Student: The target is a BlaI/MecI/CopY family transcriptional regulator from Clostridium. Its site is a patch of helices and adjoining loops, and the binder is a nanobody.

Target sequence: MMDLKKLPQTELEVMNLIWSNEETLSTNQVAEIITLQKGWKAGTTATLLKRLIKKDFLSAEKRGKQFYYFPKVEEKEYKSLETKEFLKNIHGNSLTSLVSMLHDTKDILSDEDLEKLDRMIKNR

Starting nanobody: QLQLVESGGGLVQAGGSMRLSCAASGSSSNYATGWHRQAPGKQRELVAAISGRSRFYDDSVKGRFTISRDNTKNTVYLQMNSLKVEDTAVYYCARFEKLRDGEAYWGQGTQVTVSS

This is the structural model for those sequences.
Amino acid sequence: MMDLKKLPQTELEVMNLIWSNEETLSTNQVAEIITLQKGWKAGTTATLLKRLIKKDFLSAEKRGKQFYYFPKVEEKEYKSLETKEFLKNIHGNSLTSLVSMLHDTKDILSDEDLEKLDRMIKNR
Amino acid sequence: QLQLVESGGGLVQAGGSMRLSCAASGSSSNYATGWHRQAPGKQRELVAAISGRSRFYDDSVKGRFTISRDNTKNTVYLQMNSLKVEDTAVYYCARFEKLRDGEAYWGQGTQVTVSS
């Protein structure tokens, strides 16, 4: 098992912003965008950034008078690990169980989504 | 006191383009400005934001929408290209004036309707 730990949702929201943005963000820019997105106070964002650095998800680099944040864990890597853990722990490593639940659960997959997924599996 | 006025909305055909403007008055700060939208029956969502030179886009609009700022006019623009019926919503701009104790100030909204 990798040493990577599942993030609380609040920390994951910060990582999602950093992963989705091609430009490197300062502490203030992360706080401003998260507050626009989620309504959180700036102090909350600063605390979450410190936690993510302690967990080795981010590194900080000083540029002038501000710190800028870089992911140390890539989005694909994190999603792969969470998906594997979910399949293992909830579905007993049964792909059929997972796919059946996605099909049976309201509002997860449309018929169009199911066709896309089928094409992805066949073209693998 | 900070006032935000959106303009530029209206009716447009799918595949078309439209530019929204958010003019700010009563404030000299350069805090982050965001464009949000709310479709009928849905929650308001952040579509794009600009803070300094950094820009954020929701995945649903990347490559089609561009946010920009003209500091001489204290105005933030949202250029919307390749519009889809799904982009139909009331578009609001919002701005934080103070980071630590700041609140978002919202405009009144401008309707964007994309017809097929």

How do the two meet?

Tutor: Every structure and outcome here is a model's prediction, not a laboratory measurement. Numbering runs sequentially along each chain, without an antibody scheme. In the binder's CDR2, Ser51, Ser54 and Arg55 hydrogen-bond to a polar patch formed by target Asn21, Glu23, Gln29 and Glu32, while Phe56 rests against target Leu17 and Ile33. Framework His36 and Leu46 meet target Leu36, CDR1 Ala32 meets target Glu32, and CDR3 Phe96 meets target Thr35.

Student: Is predicted binding worse or better with p.Phe56Tyr?

Tutor: Neither; it is about the same. The ring still lies against target Leu17 and Ile33, and its new hydroxyl bonds to Gln37. Binder Ser51 also reaches target Ile33, but binder Ser54 and Lys62 lose their hydrogen bonds, so gains and losses may cancel. The start remains the running best.

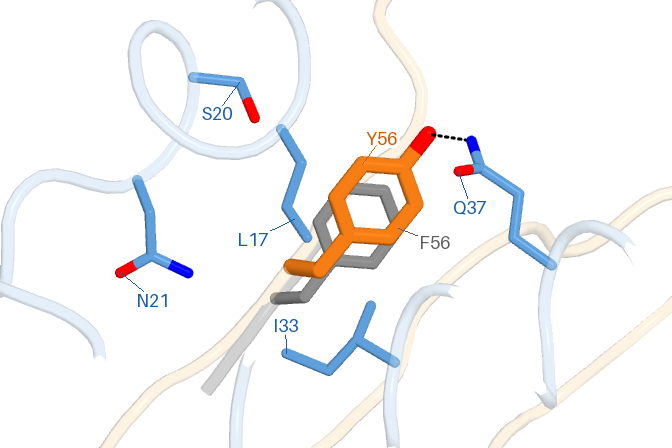
Binder p.Phe56Tyr is shown with the old side chain gray, the new one orange, and target residues including Leu17, Ile33 and Gln37 blue. These views use one predicted model apiece and draw its polar contacts as dashes; the discussion ignores those that don't recur across predictions.

Student: Describe how the variant with p.Ser54Arg and p.Phe96Trp binds compared with the running best.

Tutor: It is predicted to bind more weakly, so neither substitution is kept. Beforehand, binder Ser54 hydrogen-bonds to target Glu23 and Gln29, and Phe96 touches target Thr35. Both replacements are bulkier, but the variant has no reliable pose to show which causes trouble.

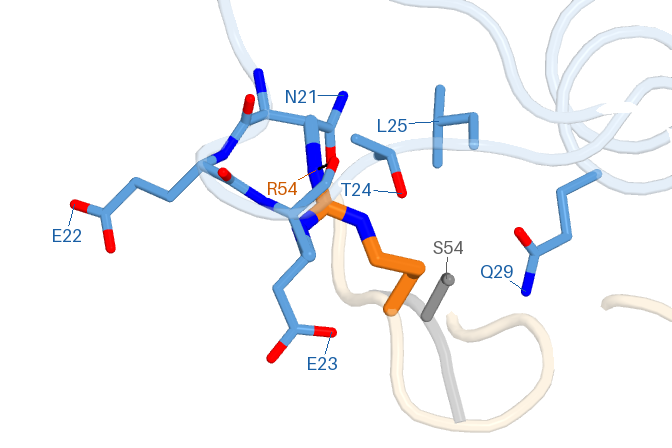
Binder p.Ser54Arg is shown near target Glu23, Thr24, Leu25 and Gln29.

Student: What are p.Arg53His and p.Phe56Asn likely to do to binding?

Tutor: Likely diminish it greatly, and both are dropped. Binder Arg53 only grazes target Glu23 and Gln29, whereas Phe56 covers the target's hydrophobic Leu17 and Ile33. A small, polar asparagine would plausibly cover them poorly, though the new pose is uncertain and the substitutions are not separated.

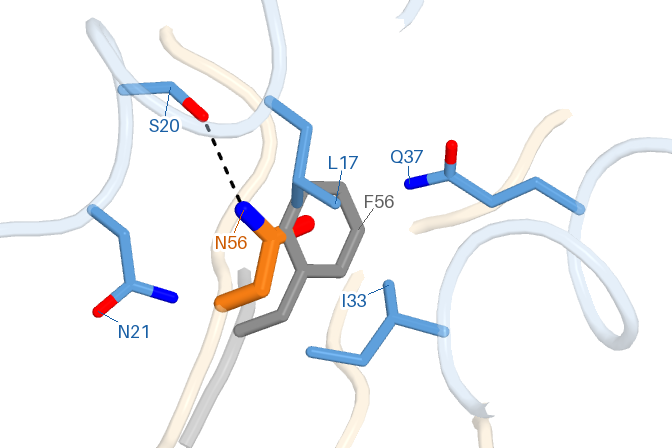
Binder p.Phe56Asn is shown near target Leu17, Ile33 and Gln37.

Student: Is binding expected to be worse or better with p.Ser51Asn and p.Phe96Trp?

Tutor: Far worse, so the start stands. Binder Ser51 sits against target Gln29, bonding to it through the backbone and to Glu32 through the hydroxyl. Asparagine may not fit there, and tryptophan may crowd target Thr35. Without a dependable pose, either could contribute.

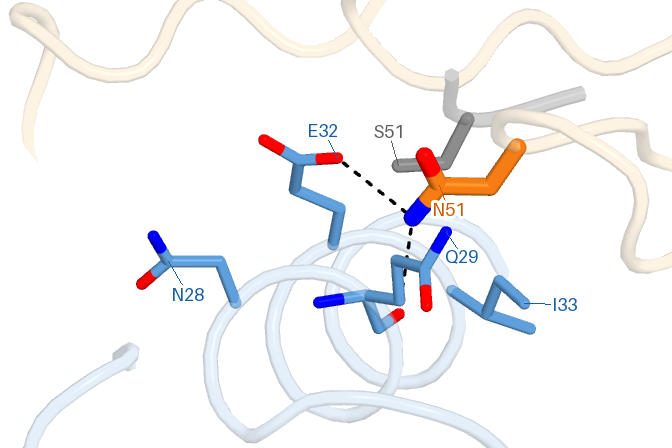
Binder p.Ser51Asn is shown near target Gln29, Glu32 and Ile33.

Student: How does the design with p.Arg53Gly and p.Leu99Trp compare with the running best?

Tutor: It is predicted to bind more tightly and becomes the running best. Binder position 53 still only skims target Glu23 and Gln29, and position 99 in CDR3 has no consistent contact before or after. Binder Ser51 gains packing against target Ile33, perhaps through a loop adjustment, but the contacts do not say which substitution helps.

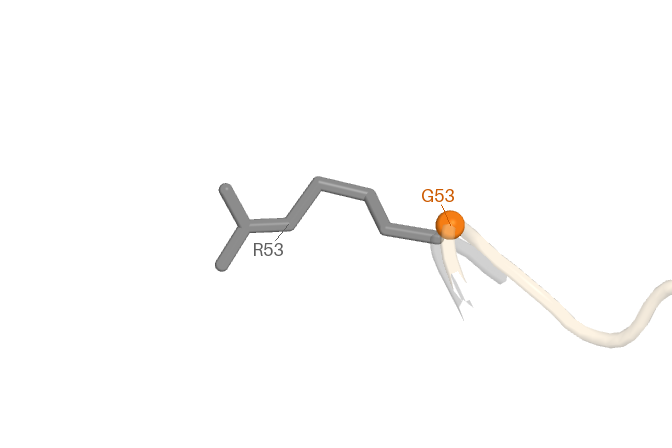
Binder p.Arg53Gly is shown with no target residue close enough to draw.

Student: What's p.Ser51Met likely to do to binding?

Tutor: Likely diminish it sharply, so serine stays. Methionine lacks the hydroxyl that bonds to target Glu32, and it needs more room beside Gln29 and Ile33. That explanation is an inference, since the variant cannot be placed with confidence.

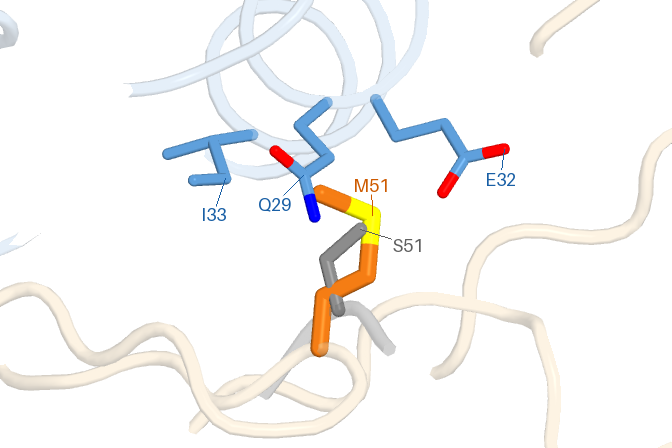
Binder p.Ser51Met is shown near target Gln29, Glu32 and Ile33.

Student: Is modelled binding worse or better with p.Gly34Ile and p.Phe56Tyr?

Tutor: Far worse, and neither is retained. Tyrosine alone is tolerated against target Leu17 and Ile33 in the starting design, which points suspicion at isoleucine. Binder Gly34, in CDR1, lies just within reach of target Leu36, and a branched side chain could obstruct that approach. No trustworthy pose confirms this.

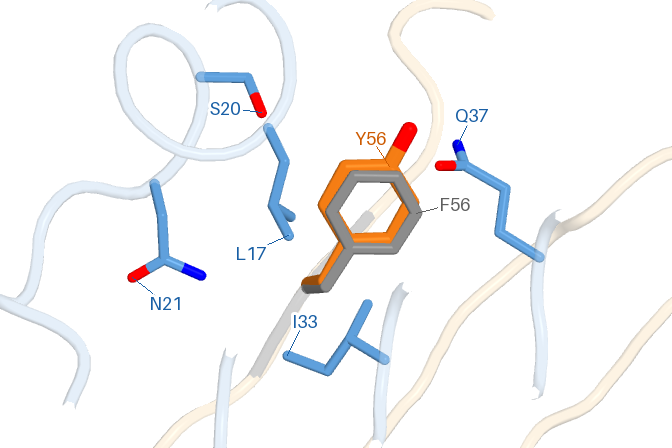
Binder p.Phe56Tyr is laid onto the earlier design's pose near target Leu17, Ile33 and Gln37.

Student: Describe how the p.Arg55Thr variant binds compared with the running best.

Tutor: It is predicted to bind about as well, and arginine is retained. This binder residue bonds to target Asn21 through its backbone, which threonine can do too. Elsewhere, binder Asp101 gains a salt bridge to target Lys41, while Ser51 loses touch with target Ile33.

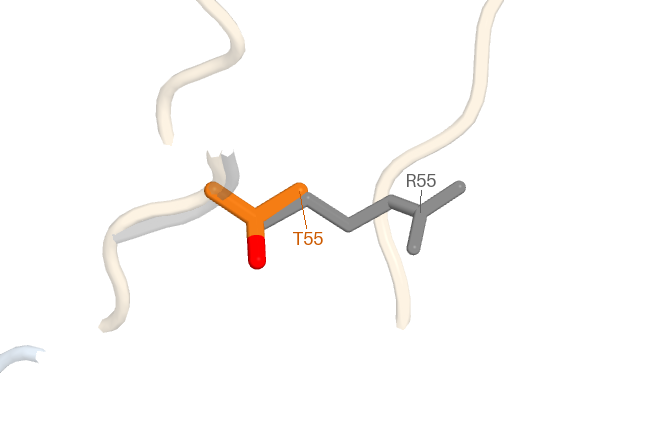
Binder p.Arg55Thr is shown with no target residue near enough to draw.

Student: What are p.Tyr31Gly, p.Ser54Arg and p.Phe96Val likely to do?

Tutor: Likely enhance binding, and all three enter the running best. Binder Arg54 trades serine's hydrogen bonds for packing along target Glu23, Leu25 and Gln29, a salt bridge to Glu23 and a bond to the Thr24 backbone. Its length and positive charge seem suited to that acidic loop. Val96 keeps phenylalanine's current contacts with target Glu32 and Thr35 and adds Leu36. Position 31 in CDR1 only brushes target Glu32 either way. No single substitution can take the credit.

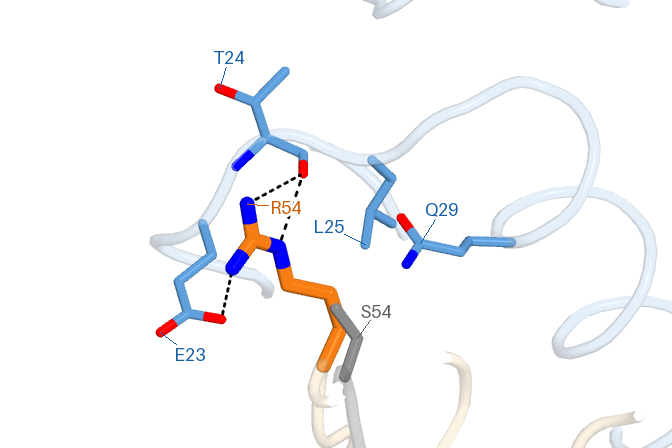
Binder p.Ser54Arg is shown beside target Glu23, Thr24, Leu25 and Gln29.

Student: Is predicted binding worse or better with p.Thr33Asp?

Tutor: Neither, so threonine stays. Both side chains at this CDR1 position scarcely reach target Leu36, which may be why the charge is tolerated. Binder Asp101 gains a bond to the target's Ala42 backbone, while Val96 loses contact with target Glu32.

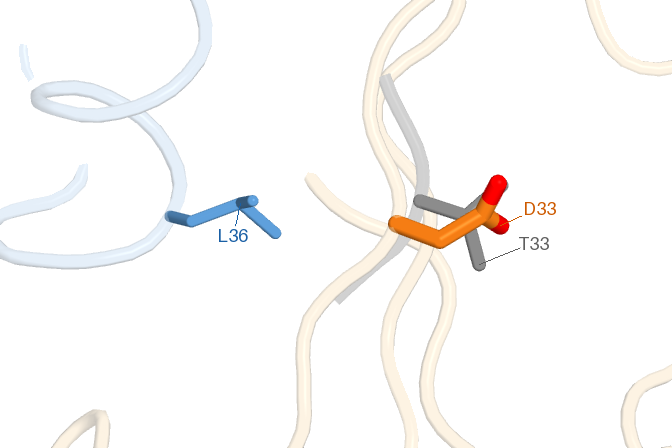
Binder p.Thr33Asp is shown near target Leu36.

Student: How does the design with p.Gly34Phe and p.Asp101Glu compare with the running best?

Tutor: It is predicted to bind far more weakly and is set aside. A ring replacing binder Gly34 could collide with target Leu36, while lengthening Asp101 in CDR3 keeps the charge but might disturb its salt bridge to target Lys41. The pose is too uncertain to decide.

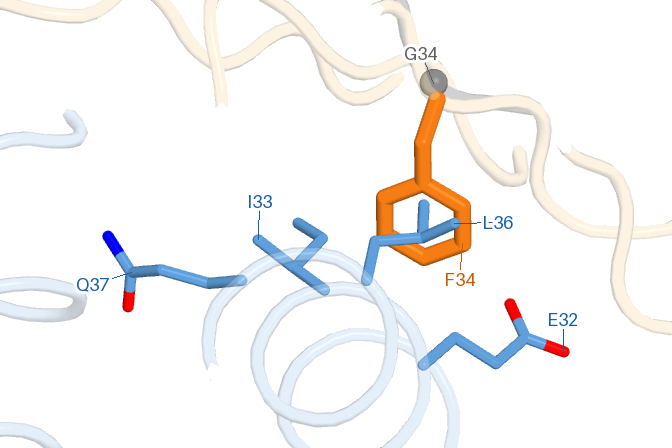
Binder p.Gly34Phe is laid onto the earlier design's pose near target Glu32, Ile33, Leu36 and Gln37.

Student: What's p.Val96Leu likely to do to binding?

Tutor: Likely enhance it, making this the running best. Leucine meets the same target residues as valine, Glu32, Thr35 and Leu36, and its extra reach may fill the space against that helix more snugly. Binder Asp101 gains a bond to the target's Ala42 backbone, although Arg54 loses its salt bridge to target Glu23.

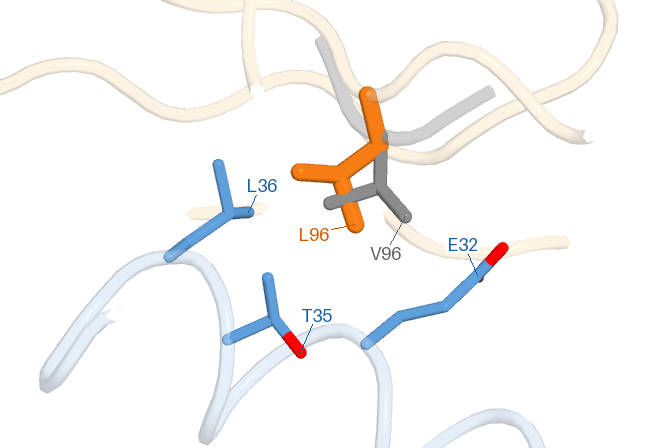
Binder p.Val96Leu is shown near target Glu32, Thr35 and Leu36.

Student: Is binding expected to be worse or better with p.Ser51Asp, p.Gly52Glu and p.Arg54Asn?

Tutor: Worse, and none is kept. Binder Asp51 puts a negative charge beside target Glu32, where serine offers a hydrogen bond. Glu52 has no steady contact, whereas glycine grazes target Gln29. Asn54 keeps target Gln29 but gives up Glu23, Thr24 and Leu25, and binder Arg55 loses a backbone bond to Glu23. Repulsion and lost contact may both matter.

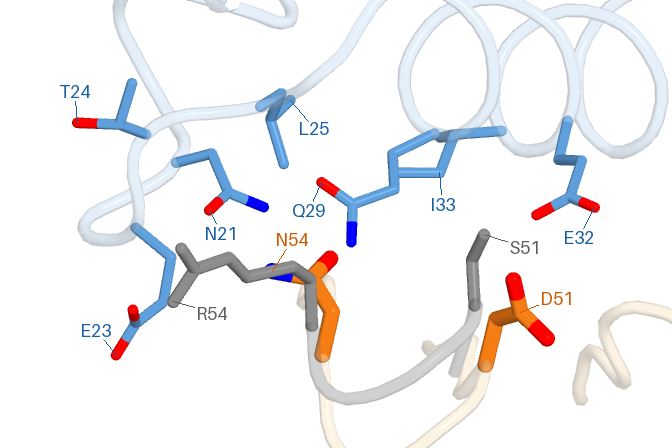
Binder p.Arg54Asn and p.Ser51Asp are shown near target Glu23, Leu25, Gln29 and Glu32.

Student: Describe how the variant with p.Ser51Asp alone binds compared with the running best.

Tutor: It is predicted to bind far more weakly, so serine remains. The contacts with target Gln29 survive, but the hydrogen bond to Glu32 gives way to neighbouring negative charges, which suggests repulsion. The contacts do not explain why this fares worse alone than in the preceding combination.

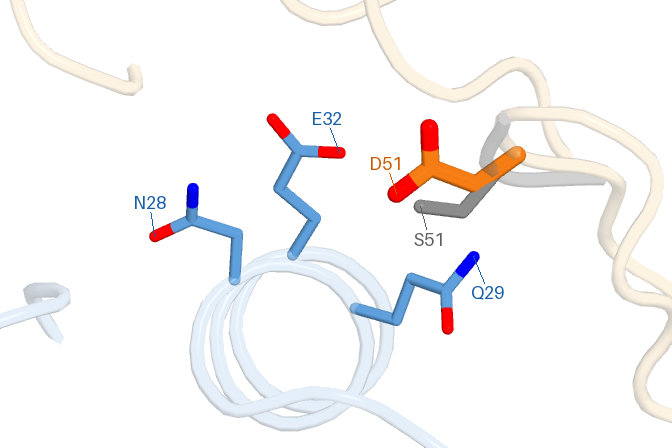
Binder p.Ser51Asp is shown near target Asn28, Gln29 and Glu32.

Student: What are p.Gly34Phe and p.Tyr57Phe likely to do?

Tutor: Likely diminish binding greatly, and both are discarded. Binder Tyr57 in CDR2 has only marginal contact with target Asn21 and loses just a hydroxyl. No reliable pose emerges, but crowding near target Leu36 would fit every design that enlarges binder Gly34, although none changes it alone.

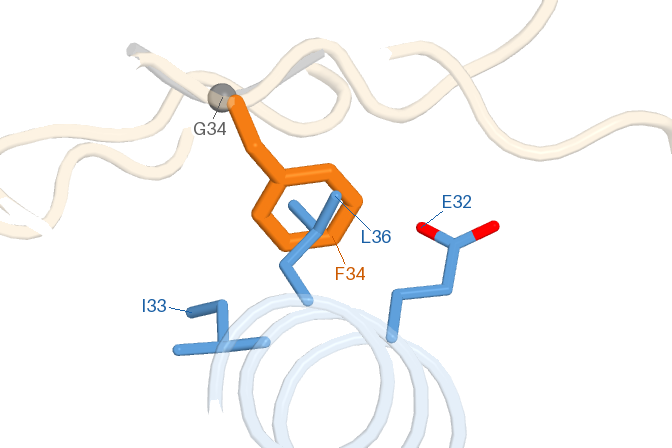
Binder p.Gly34Phe is laid onto the earlier design's pose near target Glu32, Ile33 and Leu36.

Student: Is predicted binding worse or better with p.Arg55Thr on the present running best?

Tutor: Neither; it is essentially unchanged, and arginine stays. The backbone bonds to target Asn21 and Glu23 persist, and threonine adds a side-chain bond to Glu23 without evident benefit. This position seems to work mainly through its backbone.

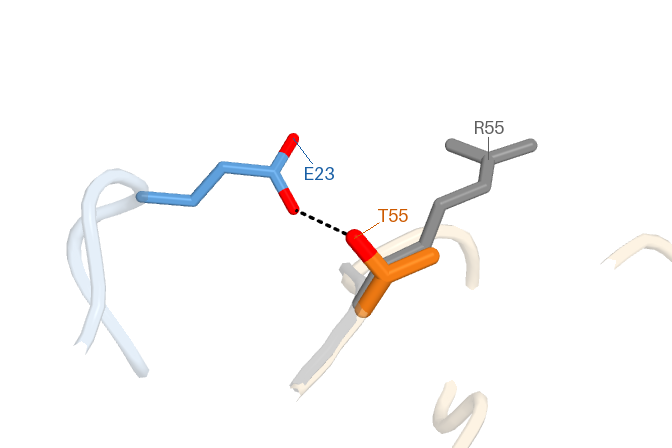
Binder p.Arg55Thr is shown near target Glu23.

Student: How does the design with p.Ser51Thr, p.Arg54Ser and p.Leu96Val compare?

Tutor: It is predicted to bind much as the running best does, and does not replace it. Binder Thr51 preserves serine's bonds to target Gln29 and Glu32 and adds contact with Ile33. Ser54 exchanges arginine's contacts for hydrogen bonds to target Glu23 and Gln29. Val96 holds target Thr35 and Leu36 but loses Glu32. Threonine might offset losses elsewhere, though its effect is not isolated.

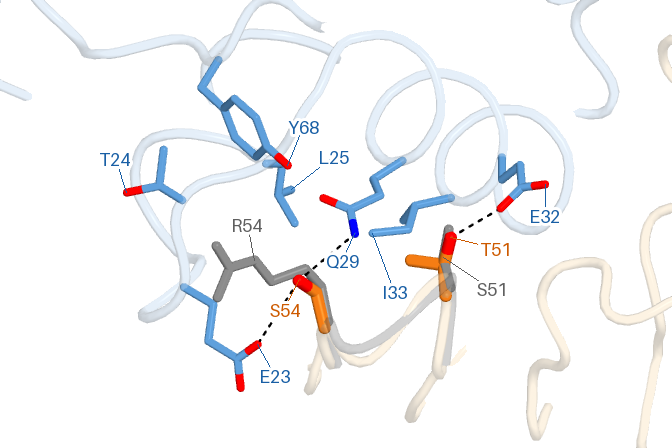
Binder p.Arg54Ser and p.Ser51Thr are shown near target Glu23, Gln29, Glu32 and Ile33.

Student: What are p.Arg54Leu and p.Gly102Ser likely to do?

Tutor: Likely diminish binding, so neither is carried forward. Binder Leu54 still lies along target Glu23, Leu25 and Gln29 but cannot make arginine's bond to the Thr24 backbone. In CDR3, Ser102 presses against target Lys41, which glycine only skims, and Trp99 reaches target Asn28, Ala31 and Glu32. Meanwhile, binder Ser51 loses its hold on target Gln29, and Arg55 its backbone bond to target Glu23. The CDR3 gains apparently fail to repay the CDR2 losses.

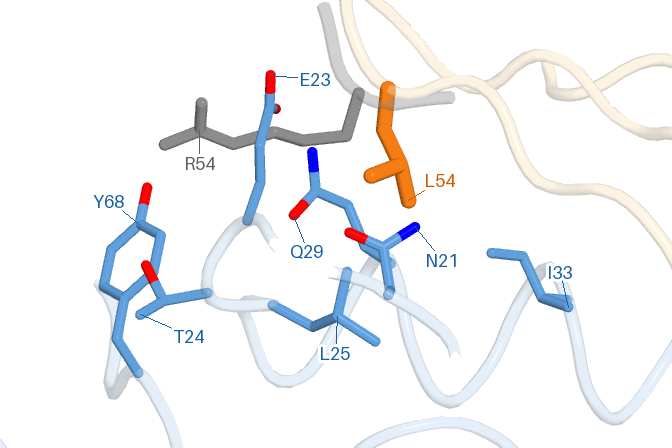
Binder p.Arg54Leu is shown near target Glu23, Thr24, Leu25 and Gln29.

Student: Which design ranks best overall?

Tutor: The one carrying p.Tyr31Gly, p.Arg53Gly, p.Ser54Arg, p.Phe96Leu and p.Leu99Trp relative to the start. Its predicted binding is far better than the start's, with moderate confidence in the interface.

Its sequence: QLQLVESGGGLVQAGGSMRLSCAASGSSSNGATGWHRQAPGKQRELVAAISGGRRFYDDSVKGRFTISRDNTKNTVYLQMNSLKVEDTAVYYCARLEKWRDGEAYWGQGTQVTVSS

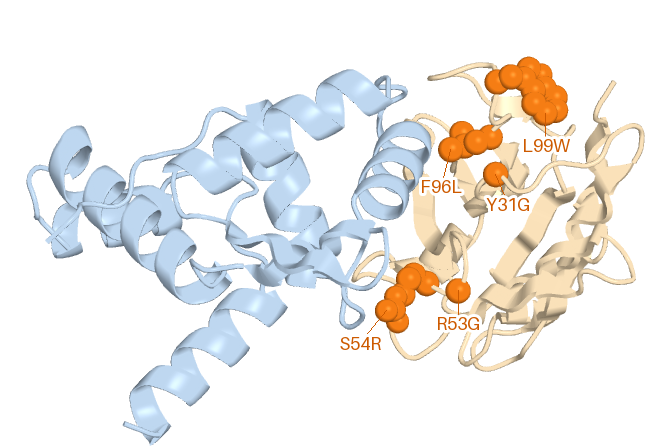
The whole final complex is shown with the target pale blue, the binder pale orange and the side chains that differ from the start as orange spheres.

Student: What does this target want from a binder?

Tutor: The predictions favor a small hydroxyl side chain at binder position 51, serine or perhaps threonine, facing target Gln29 and Glu32. They favor an aromatic ring at 56 over target Leu17 and Ile33, and an aliphatic side chain at 96, leucine ahead of valine, against target Glu32, Thr35 and Leu36. At 54, arginine offers both packing and hydrogen bonding along the target's Glu23 loop, though serine also serves in some combinations, while 55 mainly contributes its backbone. Binder His36 and Leu46 against target Leu36, and Asp101 beside target Lys41 and Ala42, support these contacts.

They disfavor negative charge or a long side chain at binder position 51. On the weaker evidence of combined substitutions, they also argue against bulk in place of Gly34, asparagine at 56 and tryptophan at 96.